Side-chain swaps in a minibinder for an anti-sigma factor antagonist

The target is an anti-sigma factor antagonist from unclassified Ignavibacteriales, or possibly one domain of it. The binder has 63 residues.

Target sequence: MKFSSENREGMTIENVHLARATYNCAEEFKEILNKNITKNNFNFIVNLEECKYMDSTFLGALVSISKKLKELGGSLKIANLHSEALILFEITGMMRIFEVYKNVDEAVANFTNSVEK

Starting binder: HREFDEAARELSRFADRFLGNVDAGNYGVEGPTEEQKDRFAARNLAILLEMAYELLELRRRMQ

Structure prediction before any mutation:
Amino acid sequence: MKFSSENREGMTIENVHLARATYNCAEEFKEILNKNITKNNFNFIVNLEECKYMDSTFLGALVSISKKLKELGGSLKIANLHSEALILFEITGMMRIFEVYKNVDEAVANFTNSVEK
Amino acid sequence: HREFDEAARELSRFADRFLGNVDAGNYGVEGPTEEQKDRFAARNLAILLEMAYELLELRRRMQ
């Protein structure tokens, strides 16, 4: 299974079970995410614990999804970025688009504190 | 030092332009389709990632 989805505290967590997330799976990922957008939840966490590499197409999908969620009043949070990906996010300025958290628990905690339930 | 600093400035200018355009919804066309937005992001990110890898390589050579 390349992706799995779960719900926690009003957020949808999208787990990426690929060591390499590339153009081959970017459209499938977008379809899964879009399918899980409901009027009750525009807030997502992308869990990259297992993912060590992302190409520009997959990252572009994350940028596009983040903008879409923001326009709907929601958010896209990134959790468990490996150190090399984190360095690239810092250098390229992608931290200006994405909220990055050490793990899923911290991302969920940030959401519940800001929304107050 | 100068080569690294110039590469870092070039990357920063490119990133600012790209990310500012995304933030403003400016994809170079009026009423962009989702496919046009995705292609814009992927193309610019490919360039940006290559710049980042070149910058990291320059840093390693200076050591």

Two binder helices lie against a mostly helical patch of the target. On helix 1, D16 forms a salt bridge with target R96, L19 rests against target G93, R96 and I97, and V22 and D23 make backbone hydrogen bonds to target K67. On helix 2, D38 pairs with target K30, and a hydrophobic stripe from A41 to L56 covers target residues including L59, G60, L88, I91 and M94.

All structures and outcomes here are computed, so each verdict reflects a predicted interface and no laboratory measurement. Each trial changes the best design so far, called the parent, and swaps always refer to binder residues.

1. D38L changes a helix 2 aspartate that pairs with target K30, hydrogen-bonds to target S64 and lies near the like charge of target E27. Computed against the parent, the swap is strongly negative for binding. No reliable pose emerges. Leucine removes the repulsion but can form neither polar bond, which probably costs more.

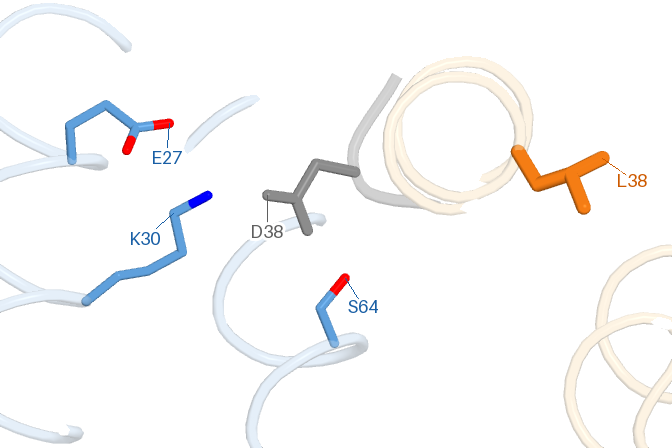
D38L overlaid on the parent's pose near target E27, K30 and S64, with the old side chain gray, the new one orange and target residues blue. Throughout, dashed lines are the polar contacts of just the one model drawn; the text goes by what most predictions agree on, which may be fewer bonds.

2. F40W enlarges a helix 2 aromatic that has no steady contact with the target. The variant is predicted to engage the target more strongly than the parent does, and it becomes the new parent. W40 makes no lasting contact either, so the contacts do not explain the gain.

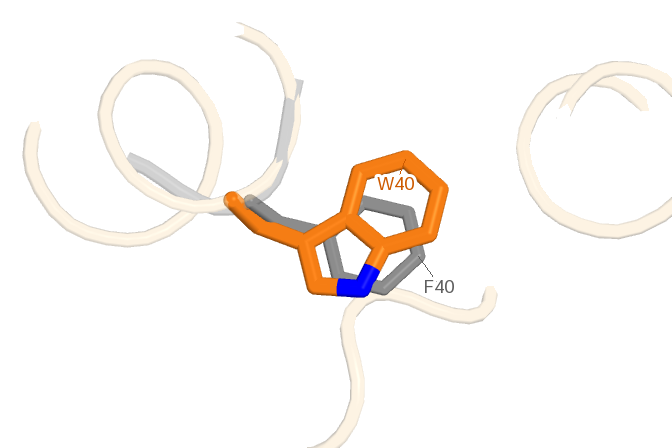
F40W, with no target residue close enough to draw.

3. L19S, E34Y and K37G come together. L19 rests against target G93, R96 and I97, while on helix 2, E34 has no steady partner and K37 grazes target S64. Predicted binding is diminished, and the parent stays. S19 hydrogen-bonds to target R96 and still meets I97, and Y34 reaches target S64 and K68. Lost hydrophobic bulk at 19 may outweigh the new contacts, though glycine could also loosen helix 2.

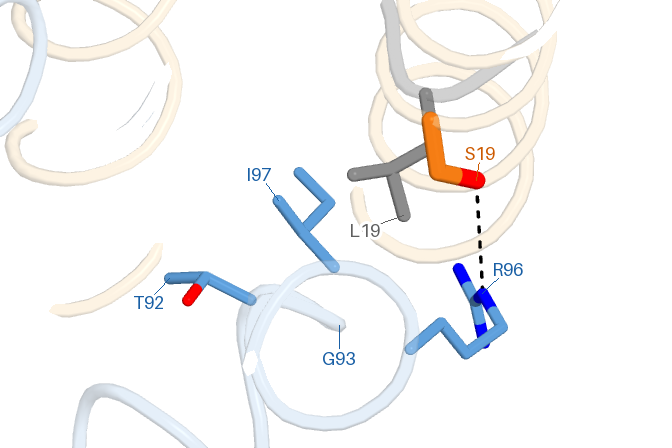
L19S beside target T92, G93, R96 and I97.

4. F18I, E34M and A52M alter residues with little direct contact. F18, on helix 1, brushes target I97, E34 has no steady partner, and A52 sits lightly by target L88, I91 and T92. The computed binding call is much weakened, with no dependable pose. Methionine may crowd the space at 52, but no swap is isolated.

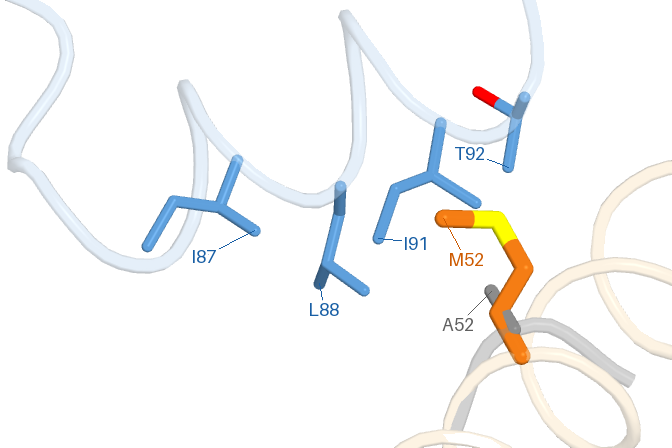
A52M overlaid on the parent's pose near target I87, L88, I91 and T92.

5. L19F puts an aromatic ring where leucine meets target G93, R96 and I97. The computed result is positive for binding, and this variant becomes the parent. F19 keeps those neighbours and adds target M94. Glycine has no side chain, so the loop at target G93 plausibly leaves room that a broad ring fills better.

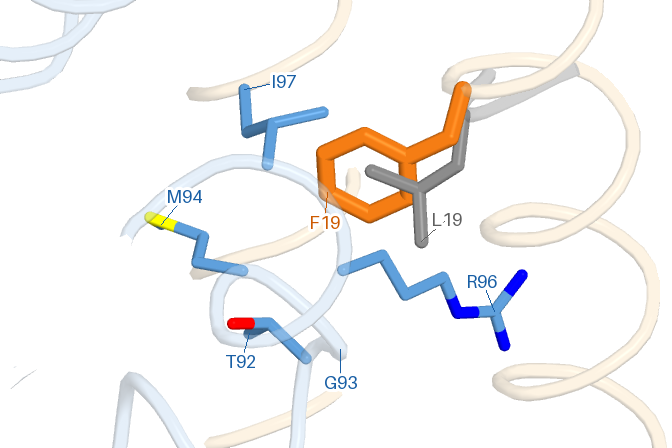
L19F beside target T92, G93, M94, R96 and I97.

6. S12R, F19L and Y53D are combined. S12, on helix 1, has no steady contact, F19 covers the patch around target G93, and Y53 leans on target L88. The variant is predicted to engage the target far less strongly, and its placement is uncertain. Leucine at 19 supported a pose earlier, so suspicion falls on the new charges, particularly aspartate facing a target leucine.

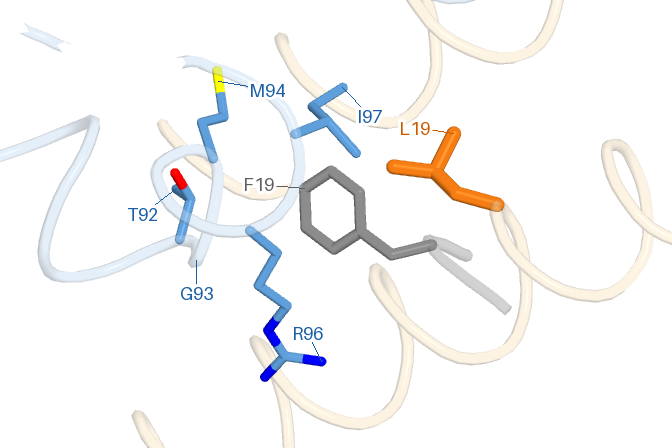
F19L overlaid on the parent's pose near target G93, M94, R96 and I97.

7. A42L, L45K and A52M all fall on helix 2. A42 makes a backbone hydrogen bond to target S56 and touches T57, L45 lies against target S56 and L59, and A52 lightly meets target L88, I91 and T92. Predicted binding is sharply diminished, without a trustworthy pose. Burying lysine is a likely cost, although either enlarged alanine could also clash.

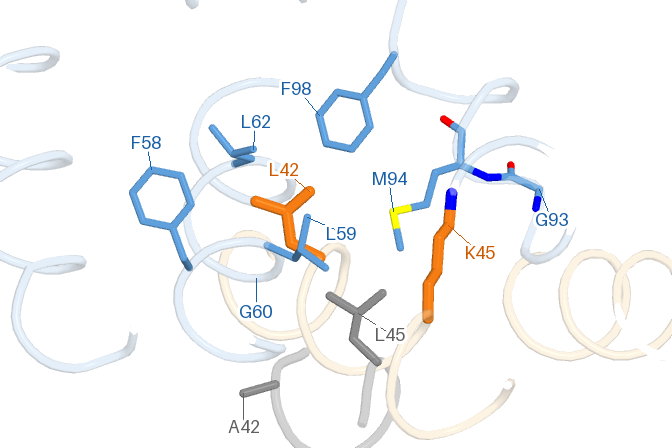
L45K and A42L overlaid on the parent's pose near target F58, L59, G60 and M94.

8. A42S adds a hydroxyl to the alanine beside target S56 and T57. The computed call is much weaker binding, and no convincing pose remains. This close approach may have no room or hydrogen-bond partner for the hydroxyl, and serine also favors a helix less than alanine does.

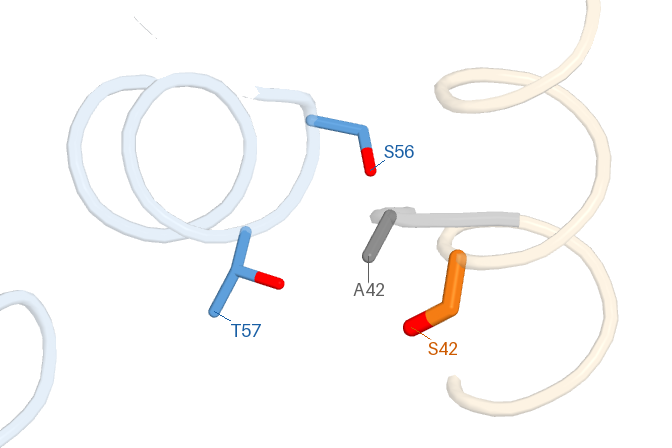
A42S beside target S56 and T57.

9. A41L enlarges a helix 2 alanine that just reaches target G60. Computed against the parent, it is strongly negative for binding. The model cannot place the binder reliably. In this parent, the extra bulk may hold the helix away from the target.

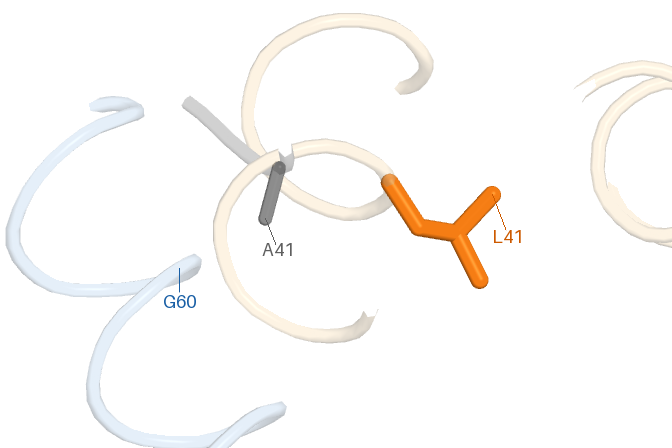
A41L overlaid on the parent's pose near target G60.

10. F19R, D38E and Y53D change the ring over target G93 and M94, the partner of target K30 and S64, and the tyrosine on target L88. The variant is predicted to bind far less strongly, with no settled pose. Arginine would approach the like charge of target R96, and aspartate would face a hydrophobic surface. Whether glutamate alone suits position 38 remains unknown.

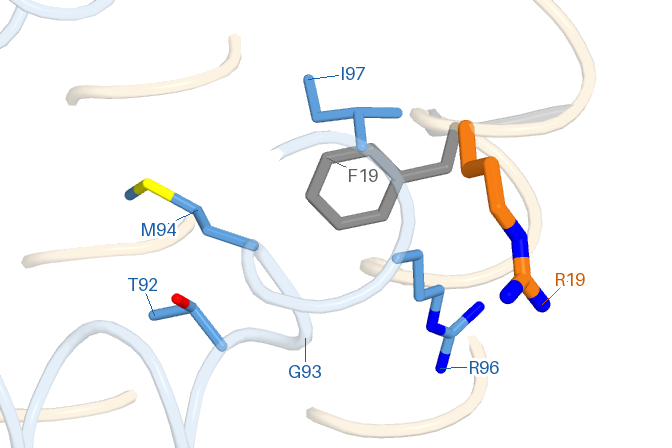
F19R overlaid on the parent's pose near target G93, M94, R96 and I97.

11. R43E reverses the charge of a helix 2 residue with no steady target contact. Predicted binding is essentially preserved, and the parent stays. E43 also has no regular partner, which probably explains why its charge matters little.

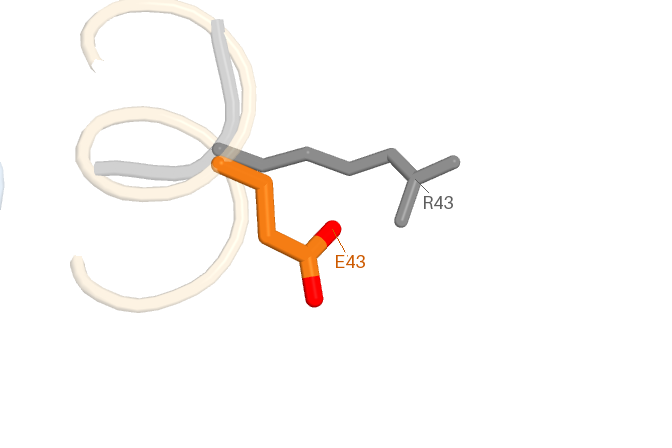
R43E, with no target residue close enough to draw.

12. D16N replaces the helix 1 aspartate that pairs with target R96. The computed call is greatly weakened binding, and no reliable pose is found. Asparagine keeps nearly the same shape but loses the charge, suggesting that the salt bridge itself anchors this helix.

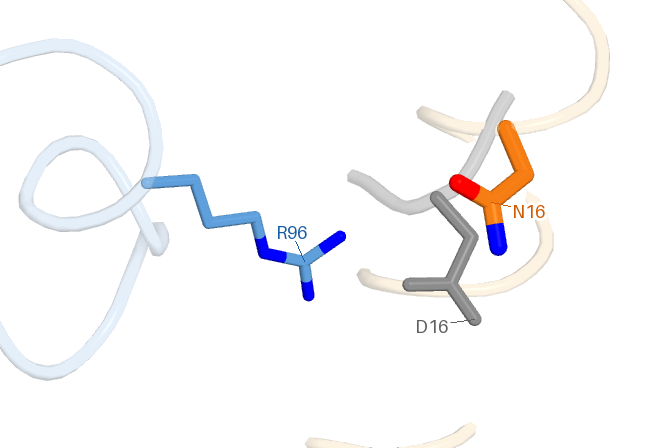
D16N overlaid on the parent's pose near target R96.

13. F19M puts a flexible chain in place of the ring touching target G93, M94, R96 and I97. The computed outcome is negative for binding. M19 loses target M94 and keeps the rest, just the footprint leucine had. Hydrophobicity seems to hold the pose, while the ring's breadth improves the fit.

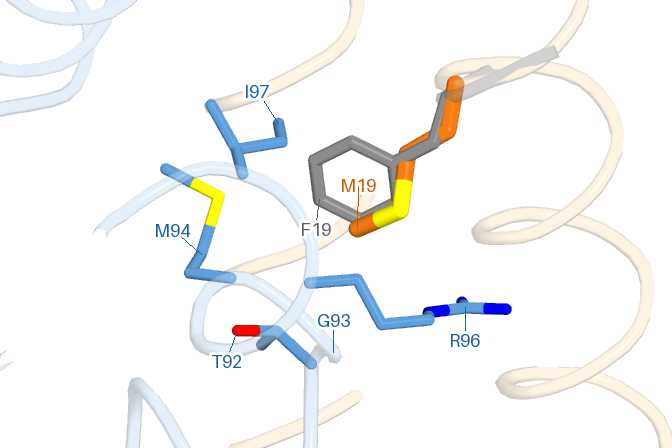
F19M beside target T92, G93, M94, R96 and I97.

14. F19H, D38F and L56S alter the ring near target M94, the aspartate paired with target K30, and a helix 2 leucine against target I87 and I91. The variant is predicted to engage the target much less strongly, and its pose is unresolved. Two hydrophobic contacts turn more polar and a salt bridge becomes impossible, so any of the swaps could contribute.

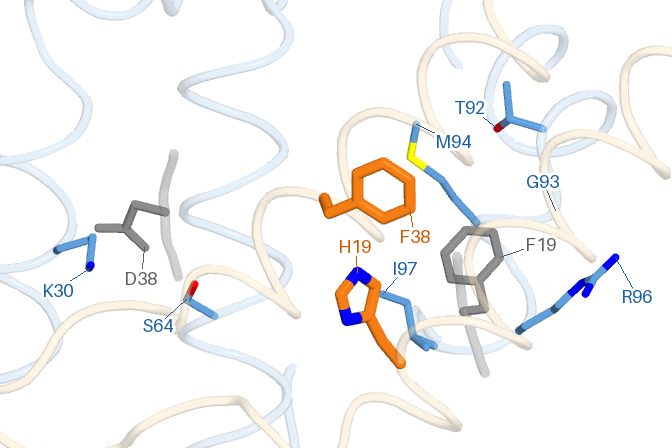
F19H and D38F overlaid on the parent's pose near target K30, S64, M94 and R96.

15. D23K, Q36A and A41L are made together. D23 has a backbone hydrogen bond to target K67, Q36 on helix 2 has no steady contact, and A41 grazes target G60. Predicted binding is enhanced, and all these swaps pass into the new parent. K23 keeps the backbone bond, A36 stays out of contact, and L41 nestles against target G60, V63 and S64, while D38 loses its hydrogen bond to target S64. A41L alone was strongly unfavorable in trial 9, so its value evidently depends on one or both companions. The contacts do not show how.

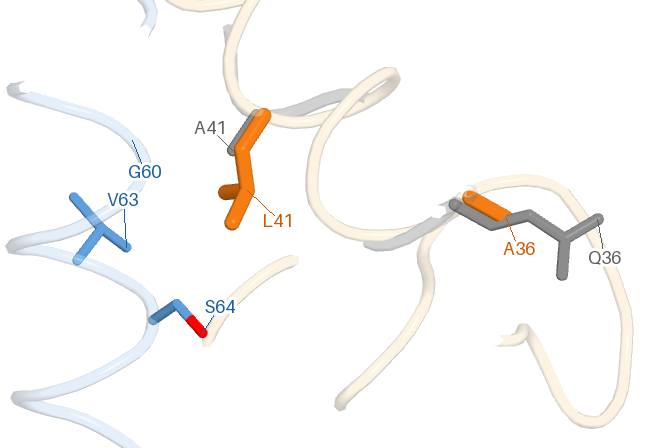
A41L and Q36A, with target G60, V63 and S64.

16. V22T, G25S and L55K come next. V22 touches target V63 and makes a backbone hydrogen bond to K67, G25 in the binder's loop skims target K67, and L55 on helix 2 brushes target I91. The computed call is much weaker binding, with no credible pose. Added polarity beside hydrophobic residues may be responsible, or the loop may need glycine's flexibility.

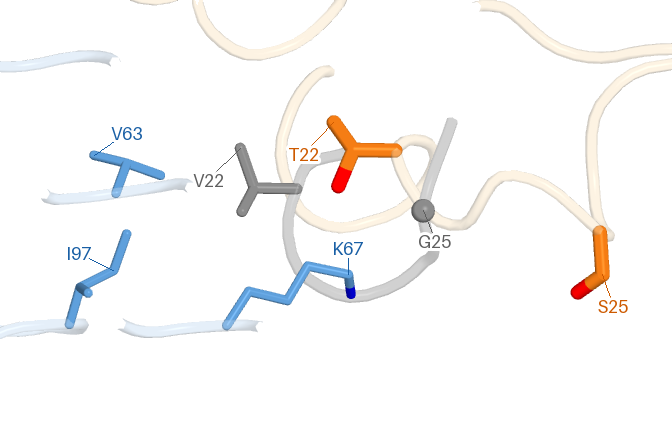
V22T and G25S overlaid on the parent's pose near target V63, K67 and I97.

17. R17D reverses a charge on helix 1, at a position without steady target contact. The computed outcome is about flat for binding, and the parent stays. D17 finds no partner either. Compare its neighbour D16, whose charge faces the target and appears to matter greatly.

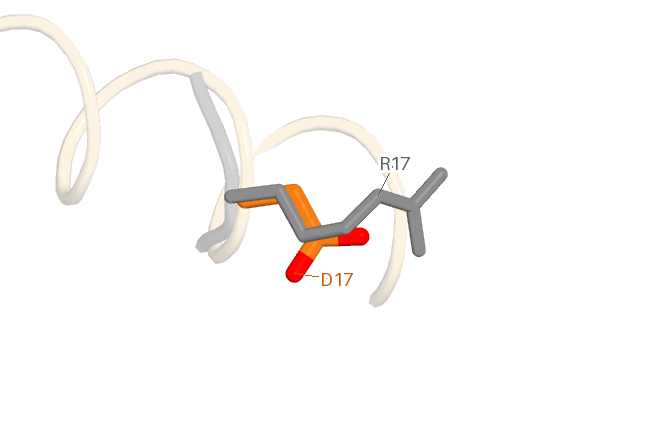
R17D, with no target residue close enough to draw.

18. D38Q, L45R and L48Y change helix 2, where D38 pairs with target K30, L45 meets target S56, L59 and M94, and L48 touches target T92. The variant is predicted to bind far less strongly, and no firm pose emerges. Losing the salt bridge, burying arginine and forcing in a tyrosine are all plausible costs that this trial cannot separate.

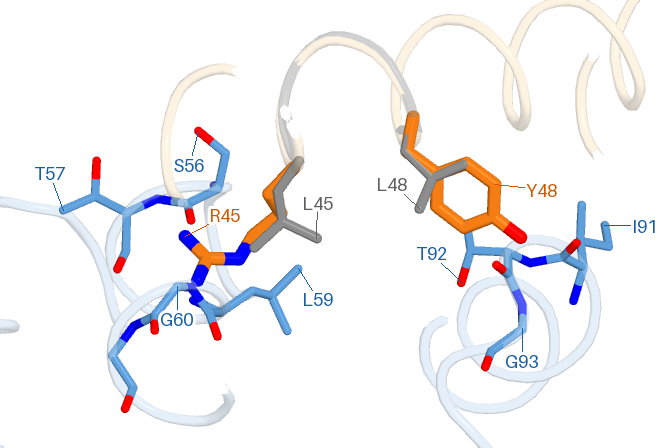
L45R and L48Y overlaid on the parent's pose near target S56, L59, I91 and T92.

19. L49P replaces a helix 2 leucine lying against target S56 and L59. Predicted binding is greatly diminished. P49 only skims target T92, while L41 loses target S64 and A42 loses target T57. Proline lacks the amide hydrogen that a helix needs, so a distorted helix may explain these distant losses.

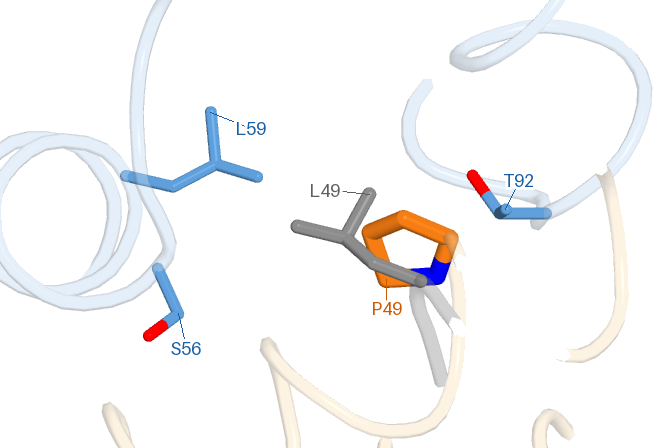
L49P with target S56, L59 and T92.

The best design is the one from trial 15, carrying L19F, D23K, Q36A, F40W and A41L. Its modelled interface is confident, and its predicted binding is far better than that of the start.

Final binder: HREFDEAARELSRFADRFFGNVKAGNYGVEGPTEEAKDRWLARNLAILLEMAYELLELRRRMQ

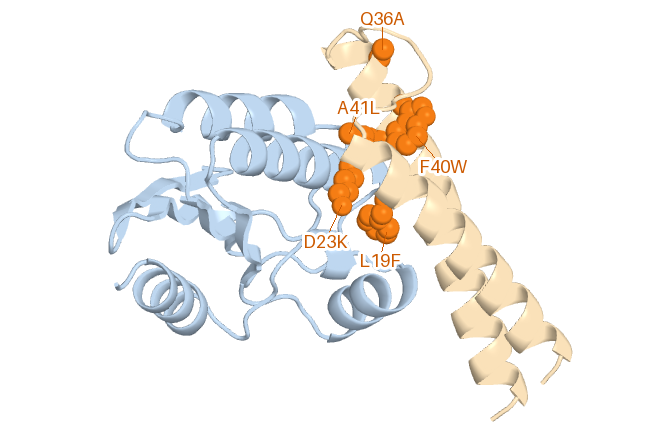
The final complex, with the target pale blue, the binder pale orange and the side chains that differ from the start as orange spheres.

For this target, the predictions favor a hydrophobic face flanked by acidic anchors. They favor aspartate at binder position 16 for target R96 and at 38 for target K30, which binder E34 also reaches in the final model. At 19, phenylalanine does best among the residues tried, covering target G93, M94, R96 and I97. Binder residues 22 and 23 hold target K67 through backbone hydrogen bonds.

Along helix 2, the models favor alanine at 42 and an unbroken helix through L49. L45, L48, A52, Y53 and L56 complete the face over target L59, I87, L88, I91, T92 and M94, although they were changed only in combinations. Leucine at 41 is favored only alongside K23 and A36, and tryptophan at 40 helps for reasons the contacts leave open.

The predictions argue against neutralizing either aspartate anchor, adding charge or polarity to the hydrophobic face, and putting proline within helix 2. Positions 17 and 43, which make no steady contact, tolerate charge reversal with little predicted effect.